Interviewer: How does a small protein grip a site made largely of strands and loops, where backbone groups need hydrogen-bond partners and nonpolar side chains need shelter from water? Our target is a WxL domain-containing protein from Streptosporangiaceae, and our binder is a 68-residue minibinder.

The target sequence is: MRRRTNPLATAIVLAAALPAPSASATVAPATYVLARAGELTITAPVAVSLGSGPPGSQRSTQMGTVTVTDRRDPGSGAWTATVSSTNYTRTTAPVVTIGRANMSYWSGPASATQGGGTFIPGQPTAASRVTLAAPRTAFSHTAVAGINNASWNPTLVLSIPFSGVTAGTYTGVVTHSVA

The starting binder is: MESNLERFRRIAAKLAAELAERMAAEGKKLGRAFIALNLPADEEGDFPDNLEEVLARRAEEAAEILRQ

The predicted pose of the binder on its target:
């Protein structure tokens, strides 16, 4: 029957510190990216686990805080954060792939903002979530000149296919970028 | 002793930093890359000895998407 996964895997939310418990684990991501004049930057958690589940189930987790910091001066103040995904491929033979269209994303509202202008969630609620079959707008800011920043904690929702999957570890990459 | 999850996170952090540096050097999008990886939960899904090579292939796939 069933071909998948250890049913007892714990979903691991990666809003927490890196696995090397050091002083860097005590520094908030937003603090980490501040201070560069004239620069537009984005930070995001580097690892996220969705745990496991049987074929046909969904796995959901918040990724942890994504932060855009805009220090451009002078500049338009406008920016768009984009999220994209690879496919999710089994780490060992046989090679099996869960297509990226099975991953959905919603940004949620901003958890923090600074500066003027309008900060626009890509997907404010679970109902507005989008698949990552193609790159999607994660968040944006409309042009008001001046320093600004925004943070949000997006949610990933993986739909595990009913068939065509084999038990094992699958890996892929969700990338946030800003321009 | 480093757990599978700790090993995954350490390698992911290294590769995410390298990806962000490469993208910045290419002048593409002013942002950092994030590697989000699905961690399995069964014995068959233990990470292989060549985990870094596997994850580097995933990062290269991400780079290709960012270049489009």
């Amino acid at each position: 029957m069933r071909r998948r996964t250890n049913p007892l895997a714990t979903a691991i939310v990666l809003a927490a510190a890196l696995p090397a418990p050091s002083a860097s684990a005590t520094v908030a991501p937003a603090t980490y990216v501040l201070a560069r004049a004239g620069e537009l930057t984005i930070t995001a958690p580097v690892a996220v686990s969705l745990g496991s589940g049987p074929p046909g189930s969904q796995r959901s987790t918040q990724m942890g805080t994504v932060t855009v910091t805009d220090r451009r001066d002078p500049g338009s103040g406008a920016w768009t954060a984009t999220v994209s995904s690879t496919n999710y491929t089994r780490t060992t033979a046989p090679v099996v792939t869960i297509g990226r269209a099975n991953m959905s994303y919603w940004s949620g509202p901003a958890s923090a903002t600074q500066g003027g202008g309008t900060f626009i969630p890509g997907q404010p609620t679970a109902a507005s979530r989008v698949t990552l079959a193609a790159p999607r707008t994660a968040f944006s800011h409309t042009a008001v000149a001046g320093i600004n920043n925004a943070s949000w904690n997006p949610t990933l929702v993986l739909s595990i296919p009913f068939s065509g999957v084999t038990a094992g570890t699958y890996t892929g990459v969700v990338t946030h970028s800003v321009a | 002793m480093e757990s599978n999850l700790e090993r995954f996170r350490r390698i992911a952090a290294k590769l995410a930093a390298e990806l962000a540096e490469r993208m910045a050097a290419e002048g593409k999008k002013l942002g950092r890359a994030f590697i989000a990886l699905n961690l399995p939960a069964d014995e068959e899904g233990d990470f292989p000895d060549n985990l870094e090579e596997v994850l580097a292939r995933r990062a290269e796939e991400a780079a290709e998407i960012l270049r489009q």

Designer: It has to match both the backbone geometry and the shape of the surface. Every structure and binding effect we discuss is computed, and none is measured. Each round compares a variant with the parent sequence, the best design so far, and substitutions always refer to the binder.

Interviewer: Does R9V/A13I weaken or strengthen the association with the target?

Designer: It is predicted to do neither. Both positions lie in the binder's first helix. V9 grazes target A47 just as arginine does, while the larger I13 turns a glancing contact with target V46 into a fuller one. The pose shifts, but the added nonpolar contact brings no net gain, and the parent sequence stays.

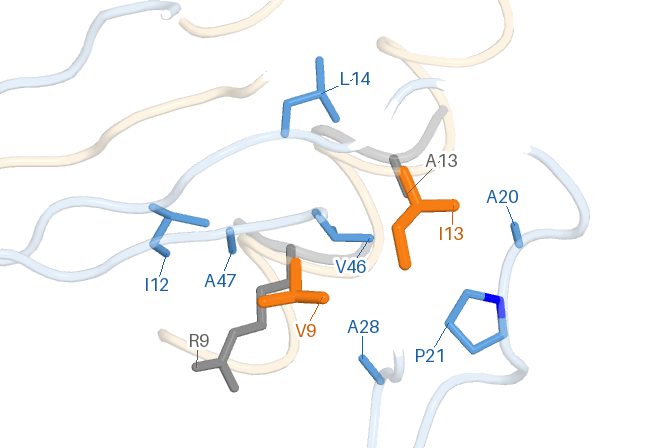
R9V/A13I near target V46 and A47, with old side chains in gray, new ones in orange and target residues in blue. Here and below, any dashes link polar atoms that lie close in one sampled model; a bond that most other predictions lack is treated as absent in the text.

Interviewer: Would P40H/R58Y compromise the binder's hold?

Designer: Yes, severely, according to the prediction. In the parent sequence, loop residue P40 skims target T169, and R58 in the second helix lies against target T89, T171 and G172. The variant cannot be placed reliably, so there are no new contacts to read. A rigid aromatic ring may fit poorly where arginine can bend, but either substitution could be responsible. Neither is kept.

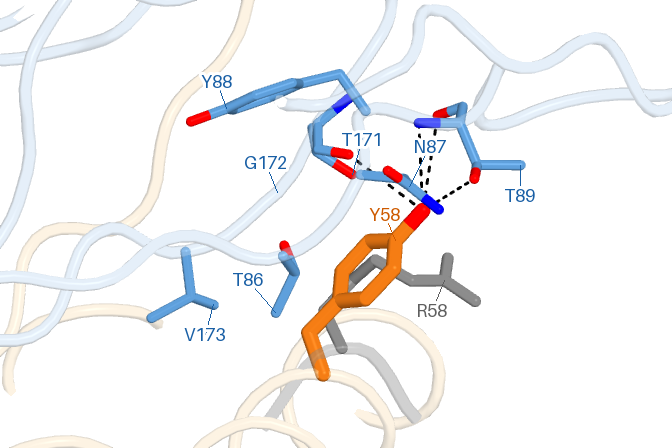
R58Y with target T89, T171 and G172.

Interviewer: Does A36M tend to improve or spoil binding?

Designer: It seems to do neither in the model. A36, on the binder's strand, makes a backbone hydrogen bond with target V173 and touches target V174. M36 instead pairs with the backbone of target V48 and L50. These bonds do not involve the side chain, which may be why methionine offers no advantage. Alanine stays.

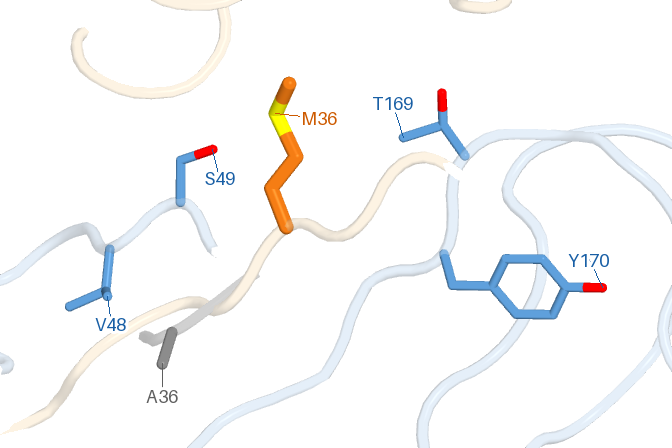
A36M beside target V48, S49, T169 and Y170, with the old binder laid onto the new pose.

Interviewer: Assess whether P48R damages binding.

Designer: It does; predicted binding suffers greatly. P48, in the binder's loop, rests against target T91 and T92. Arginine retains only the T92 contact, and the pose shifts, bringing binder I35 against target L156. Proline's compact ring probably suits these threonines while also restraining the loop, which a long, charged side chain would do less well. Proline stays.

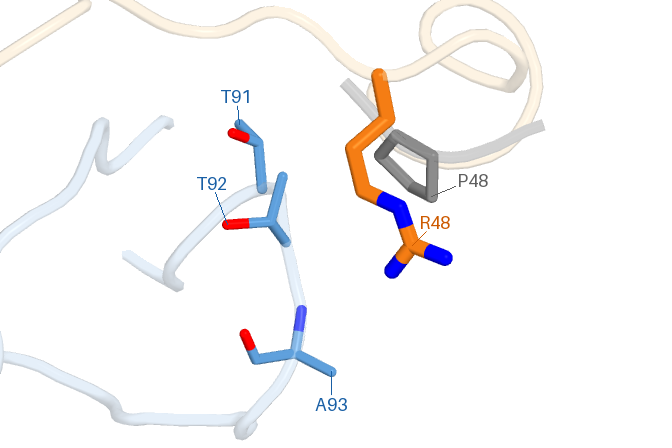
P48R with target T91, T92 and A93.

Interviewer: Does L37K/L66D weaken or strengthen the association?

Designer: It sharply weakens the modelled association. L37 on the binder's strand contacts target T171, and L66 in its second helix contacts target T175. The variant has no dependable pose. Charged groups are costly to remove from water, so putting them in place of two interface leucines is a plausible cause, though their effects cannot be separated. The pair is dropped.

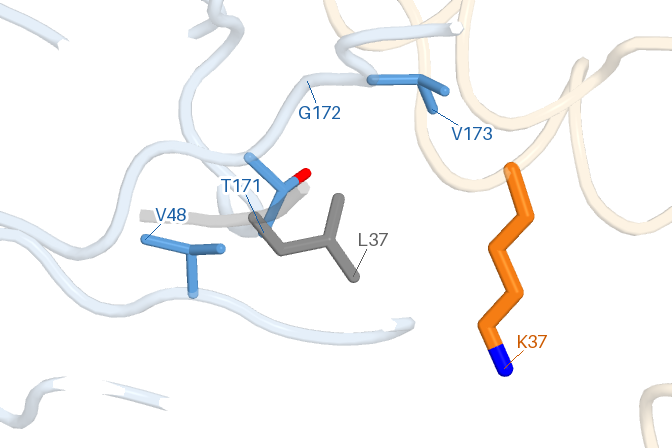
L37K near target V48, T171, G172 and V173, with the variant laid onto the earlier design's pose.

Interviewer: Would A33S/A41E compromise the hold?

Designer: Unlikely; the hold is predicted to tighten. On the binder's strand, A33 only brushes target T175 and H176, whereas S33 hydrogen-bonds to the backbone of target P45 and pairs its own backbone with target V174. In the binder's loop, A41 grazes target S52, while E41 has no lasting partner. The pose also shifts, and binder K28 gains a salt bridge to target E39, contact with target T41 and a backbone bond to target I42.

Serine's small hydroxyl may suit this spot because it can satisfy a backbone group in little space, but the credit belongs to the pair. Both substitutions enter the parent sequence.

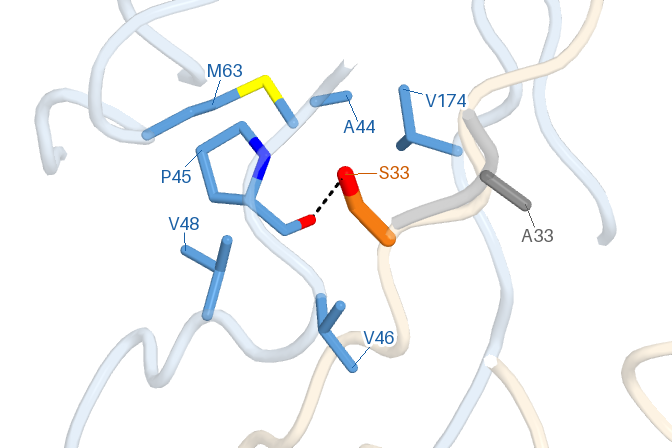
A33S near target P45, V46 and V174, with the old binder laid onto the new pose.

Interviewer: Tell me whether F8N/L66I tends to improve or spoil binding.

Designer: It spoils predicted binding badly. F8 in the binder's first helix covers target A47, and L66 in the second meets target T175. Neither replacement keeps a stable contact. Other contacts rearrange: binder R32 gains some, for instance, while binder R9 and F47 lose theirs with target A47 and T169, respectively. Asparagine lacks the broad nonpolar ring, and isoleucine branches closer to the backbone than leucine, so either might unsettle its helix against the target. Both are discarded.

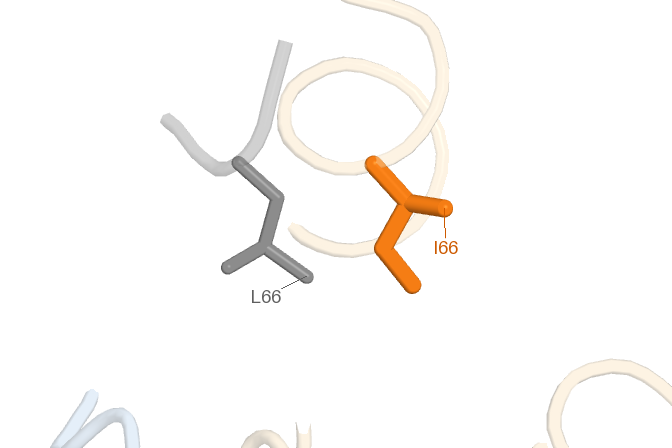
L66I, with the old binder laid onto the new pose and no target residue close enough to draw.

Interviewer: Assess whether L30V damages binding.

Designer: It doesn't; computed binding is stable. L30 on the binder's strand sits against target S177. The shorter valine only skims that residue and target I42, T175 and H176. Leucine's extra reach appears dispensable here, but shortening it gains nothing, so L30 remains.

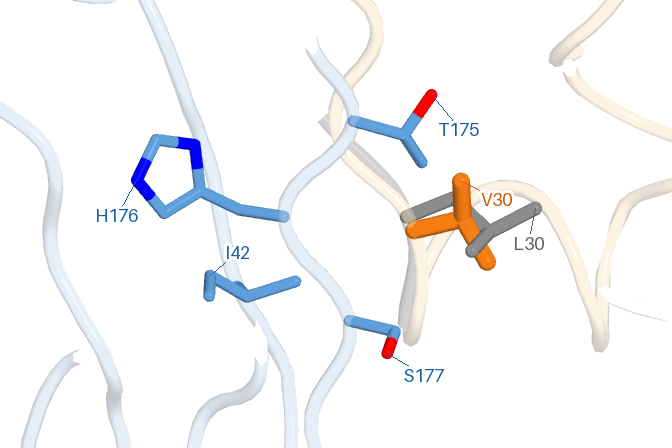
L30V among target I42, T175, H176 and S177.

Interviewer: Is the association weaker or stronger with A12V/L39F?

Designer: Weaker, in the prediction. In the binder's first helix, V12 meets target V46 and A47 more fully than alanine does. On its strand, F39 keeps leucine's contacts with target I160, V165 and Y170, along with the backbone bond to target G168. The losses are elsewhere: binder R9 leaves target A47, and binder N38 loses its hydrogen bond and packing with target S52. Extra bulk at either position may displace these neighbours. The parent sequence stands.

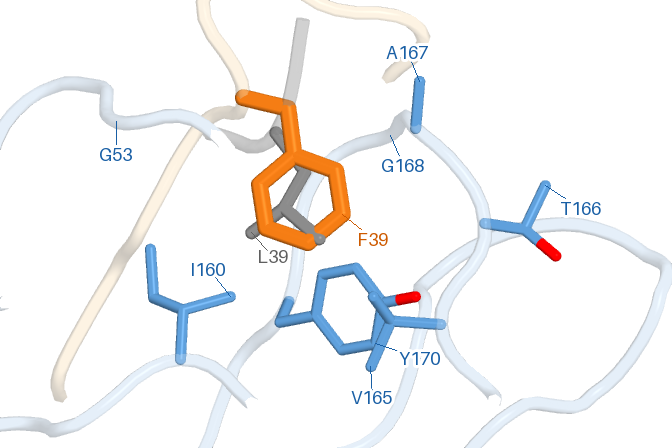
L39F with target I160, V165, G168 and Y170.

Interviewer: Is A20R/R32P likely to compromise the hold?

Designer: No, the modelled hold tightens. A20 in the binder's first helix has no regular partner, but arginine is long enough to hydrogen-bond to the backbone of target I42. On the binder's strand, P32 makes the same faint contacts as arginine, with target P45, V46 and V173 through T175. Binder L30 gains contact with target T175 and binder N38 bonds to target T169, while binder K28 loses its links to target E39, T41 and I42.

The new bonds may help, as may proline's restraint on the backbone, though this round isolates neither. Both substitutions are carried forward.

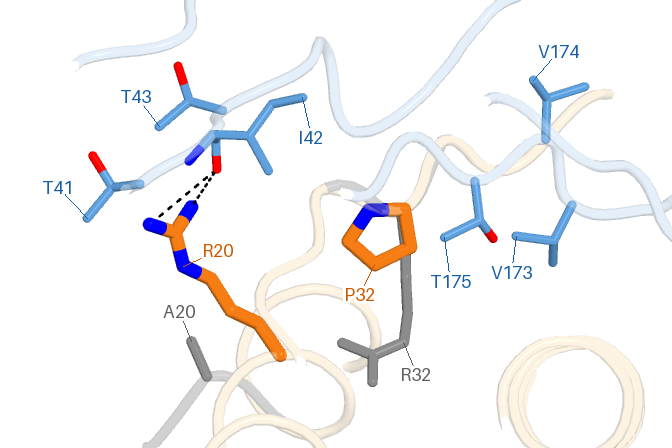
A20R/R32P with target T41, I42, T43, V173, V174 and T175.

Interviewer: Does S33G tend to improve or spoil binding?

Designer: Neither, as computed. Glycine on the binder's strand loses serine's bond to target P45 but preserves the backbone pairing with target V174. That suggests the hydroxyl is not essential in this parent sequence, and it cautions against crediting that one bond for the gain from A33S/A41E. Serine is retained.

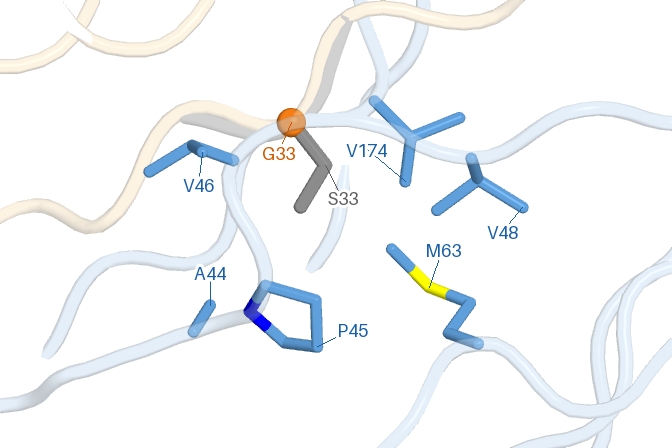
S33G near target P45, V46 and V174.

Interviewer: Assess whether P40G damages binding.

Designer: It doesn't; predicted binding improves. In the current parent sequence, P40 sits just past the strand, touching target A167 and bonding through its backbone to target S52. G40 instead makes a backbone-to-backbone bond with target G53. Glycine has the amide hydrogen that proline lacks and far more freedom to turn, which may let the loop follow the target more closely.

Binder D46 also gains a backbone bond to target T91. The improvement comes despite binder I35 losing contact with target V173 and binder R58 losing bonds to the backbone of target T89 and R90. G40 joins the parent sequence.

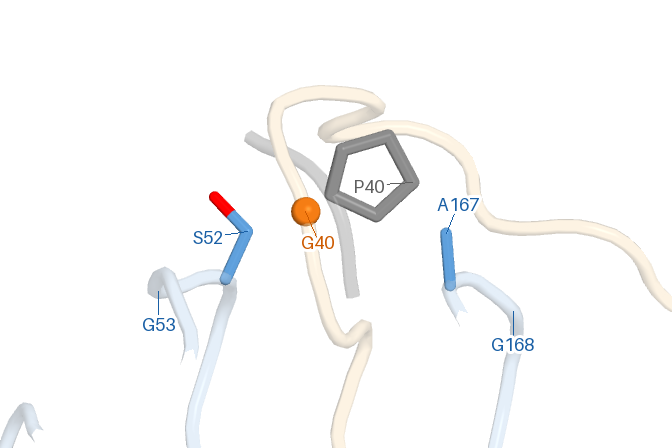
P40G beside target S52, G53, A167 and G168.

Interviewer: Does R9F/A36L weaken or strengthen the association?

Designer: It is expected to do neither. F9 in the binder's first helix meets target A47 as arginine does. L36 on its strand preserves the backbone bonds to target V48 and L50 and adds contact with target S49. Binder I35 regains target V173, while binder L37 loses target R59. As with methionine, a larger side chain at position 36 shows no evident benefit, and neither substitution is adopted.

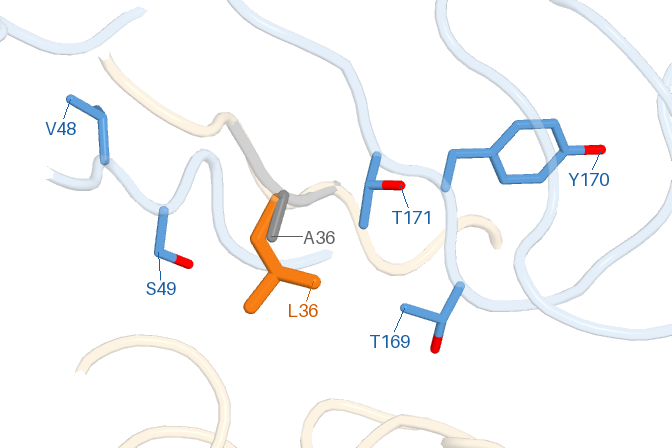
A36L with target V48, S49, T169, Y170 and T171.

Interviewer: Would K29Y/D42E compromise the hold?

Designer: Unlikely; the predicted hold stays about the same. On the binder's strand, K29 touches target L40 and V178 and hydrogen-bonds to both backbones. Tyrosine retains only the backbone pairing with V178. In the binder's loop, E42 gives up aspartate's light contact with target S52. Binder N38 and E43 gain bonds to that serine, while other contacts, including bonds to target T169 and T91, disappear. Gains and losses may cancel, and the parent sequence is unchanged.

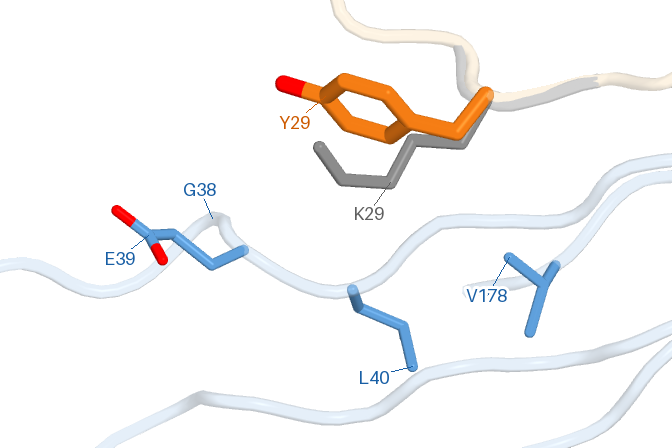
K29Y near target G38, E39, L40 and V178.

Interviewer: Tell me whether R20K/F47N tends to improve or spoil binding.

Designer: It seems to do neither in the prediction. From the binder's first helix, K20 bonds to the backbone of target I42 as arginine does, so either long hydrogen-bond donor appears to serve. In the binder's loop, N47 loses phenylalanine's contact with target T169, and binder D46 loses its bond to target T91. The contacts do not explain why those losses cost so little. Neither substitution is kept.

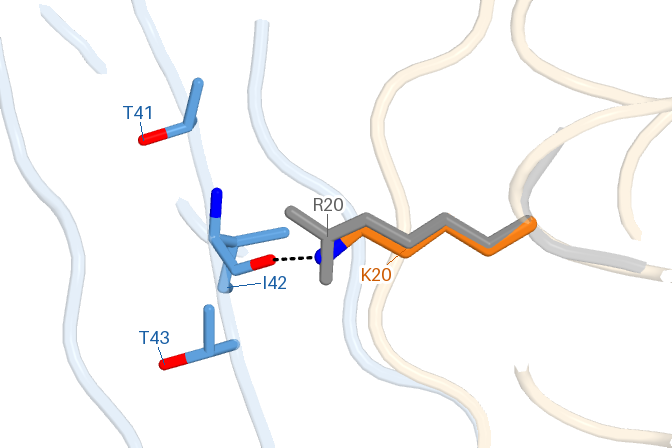
R20K with target T41, I42 and T43.

Interviewer: Which design comes out best overall?

Designer: The one carrying A20R/R32P/A33S/P40G/A41E. It is predicted to bind far better than the starting binder, and its interface is modelled with confidence.

Its sequence is: MESNLERFRRIAAKLAAELRERMAAEGKKLGPSFIALNLGEDEEGDFPDNLEEVLARRAEEAAEILRQ

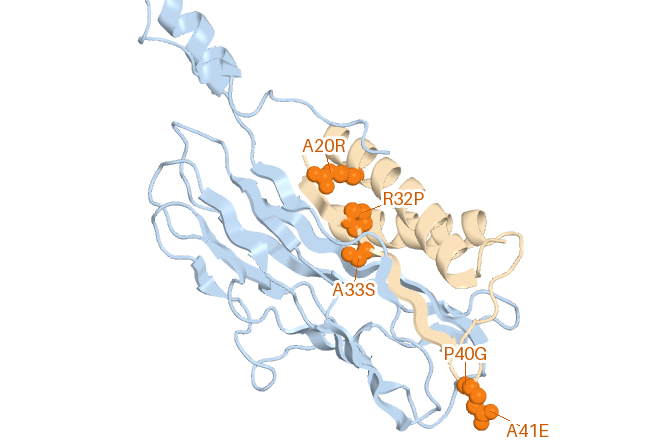
The whole final complex, with the target in pale blue, the binder in pale orange and the side chains that differ from the start as orange spheres.

Interviewer: What does this target want from a binder?

Designer: The predictions favor a strand, binder residues 29 to 39, that pairs with target backbone on both sides: V46 through G53 on one, G168 through V178 on the other. Nonpolar side chains fill in around those bonds. Binder I35 meets target V48, L50, Y88 and V174; binder L37 meets target L50, L158 and I160; and binder L39 meets target I160, V165 and Y170. Small residues suffice at binder positions 33 and 36. Glycine is favored over proline at binder position 40, the only gain traced to a single substitution.

Around the strand, the favored design holds binder F8 against target A47, binder P48 against target T91 and T92, binder R58 against target T171 and G172, and binder L66 against target T175. Arginine or lysine at binder position 20 can reach the backbone of target I42.

The clearest thing to avoid is arginine in place of binder P48. With less certainty about individual positions, because the substitutions come in pairs, the predictions also disfavor charges at binder positions 37 and 66, added bulk at 12 and 39, F8N/L66I and P40H/R58Y. Overall, they favor satisfied backbone hydrogen bonds and nonpolar side chains that fit without crowding their neighbours.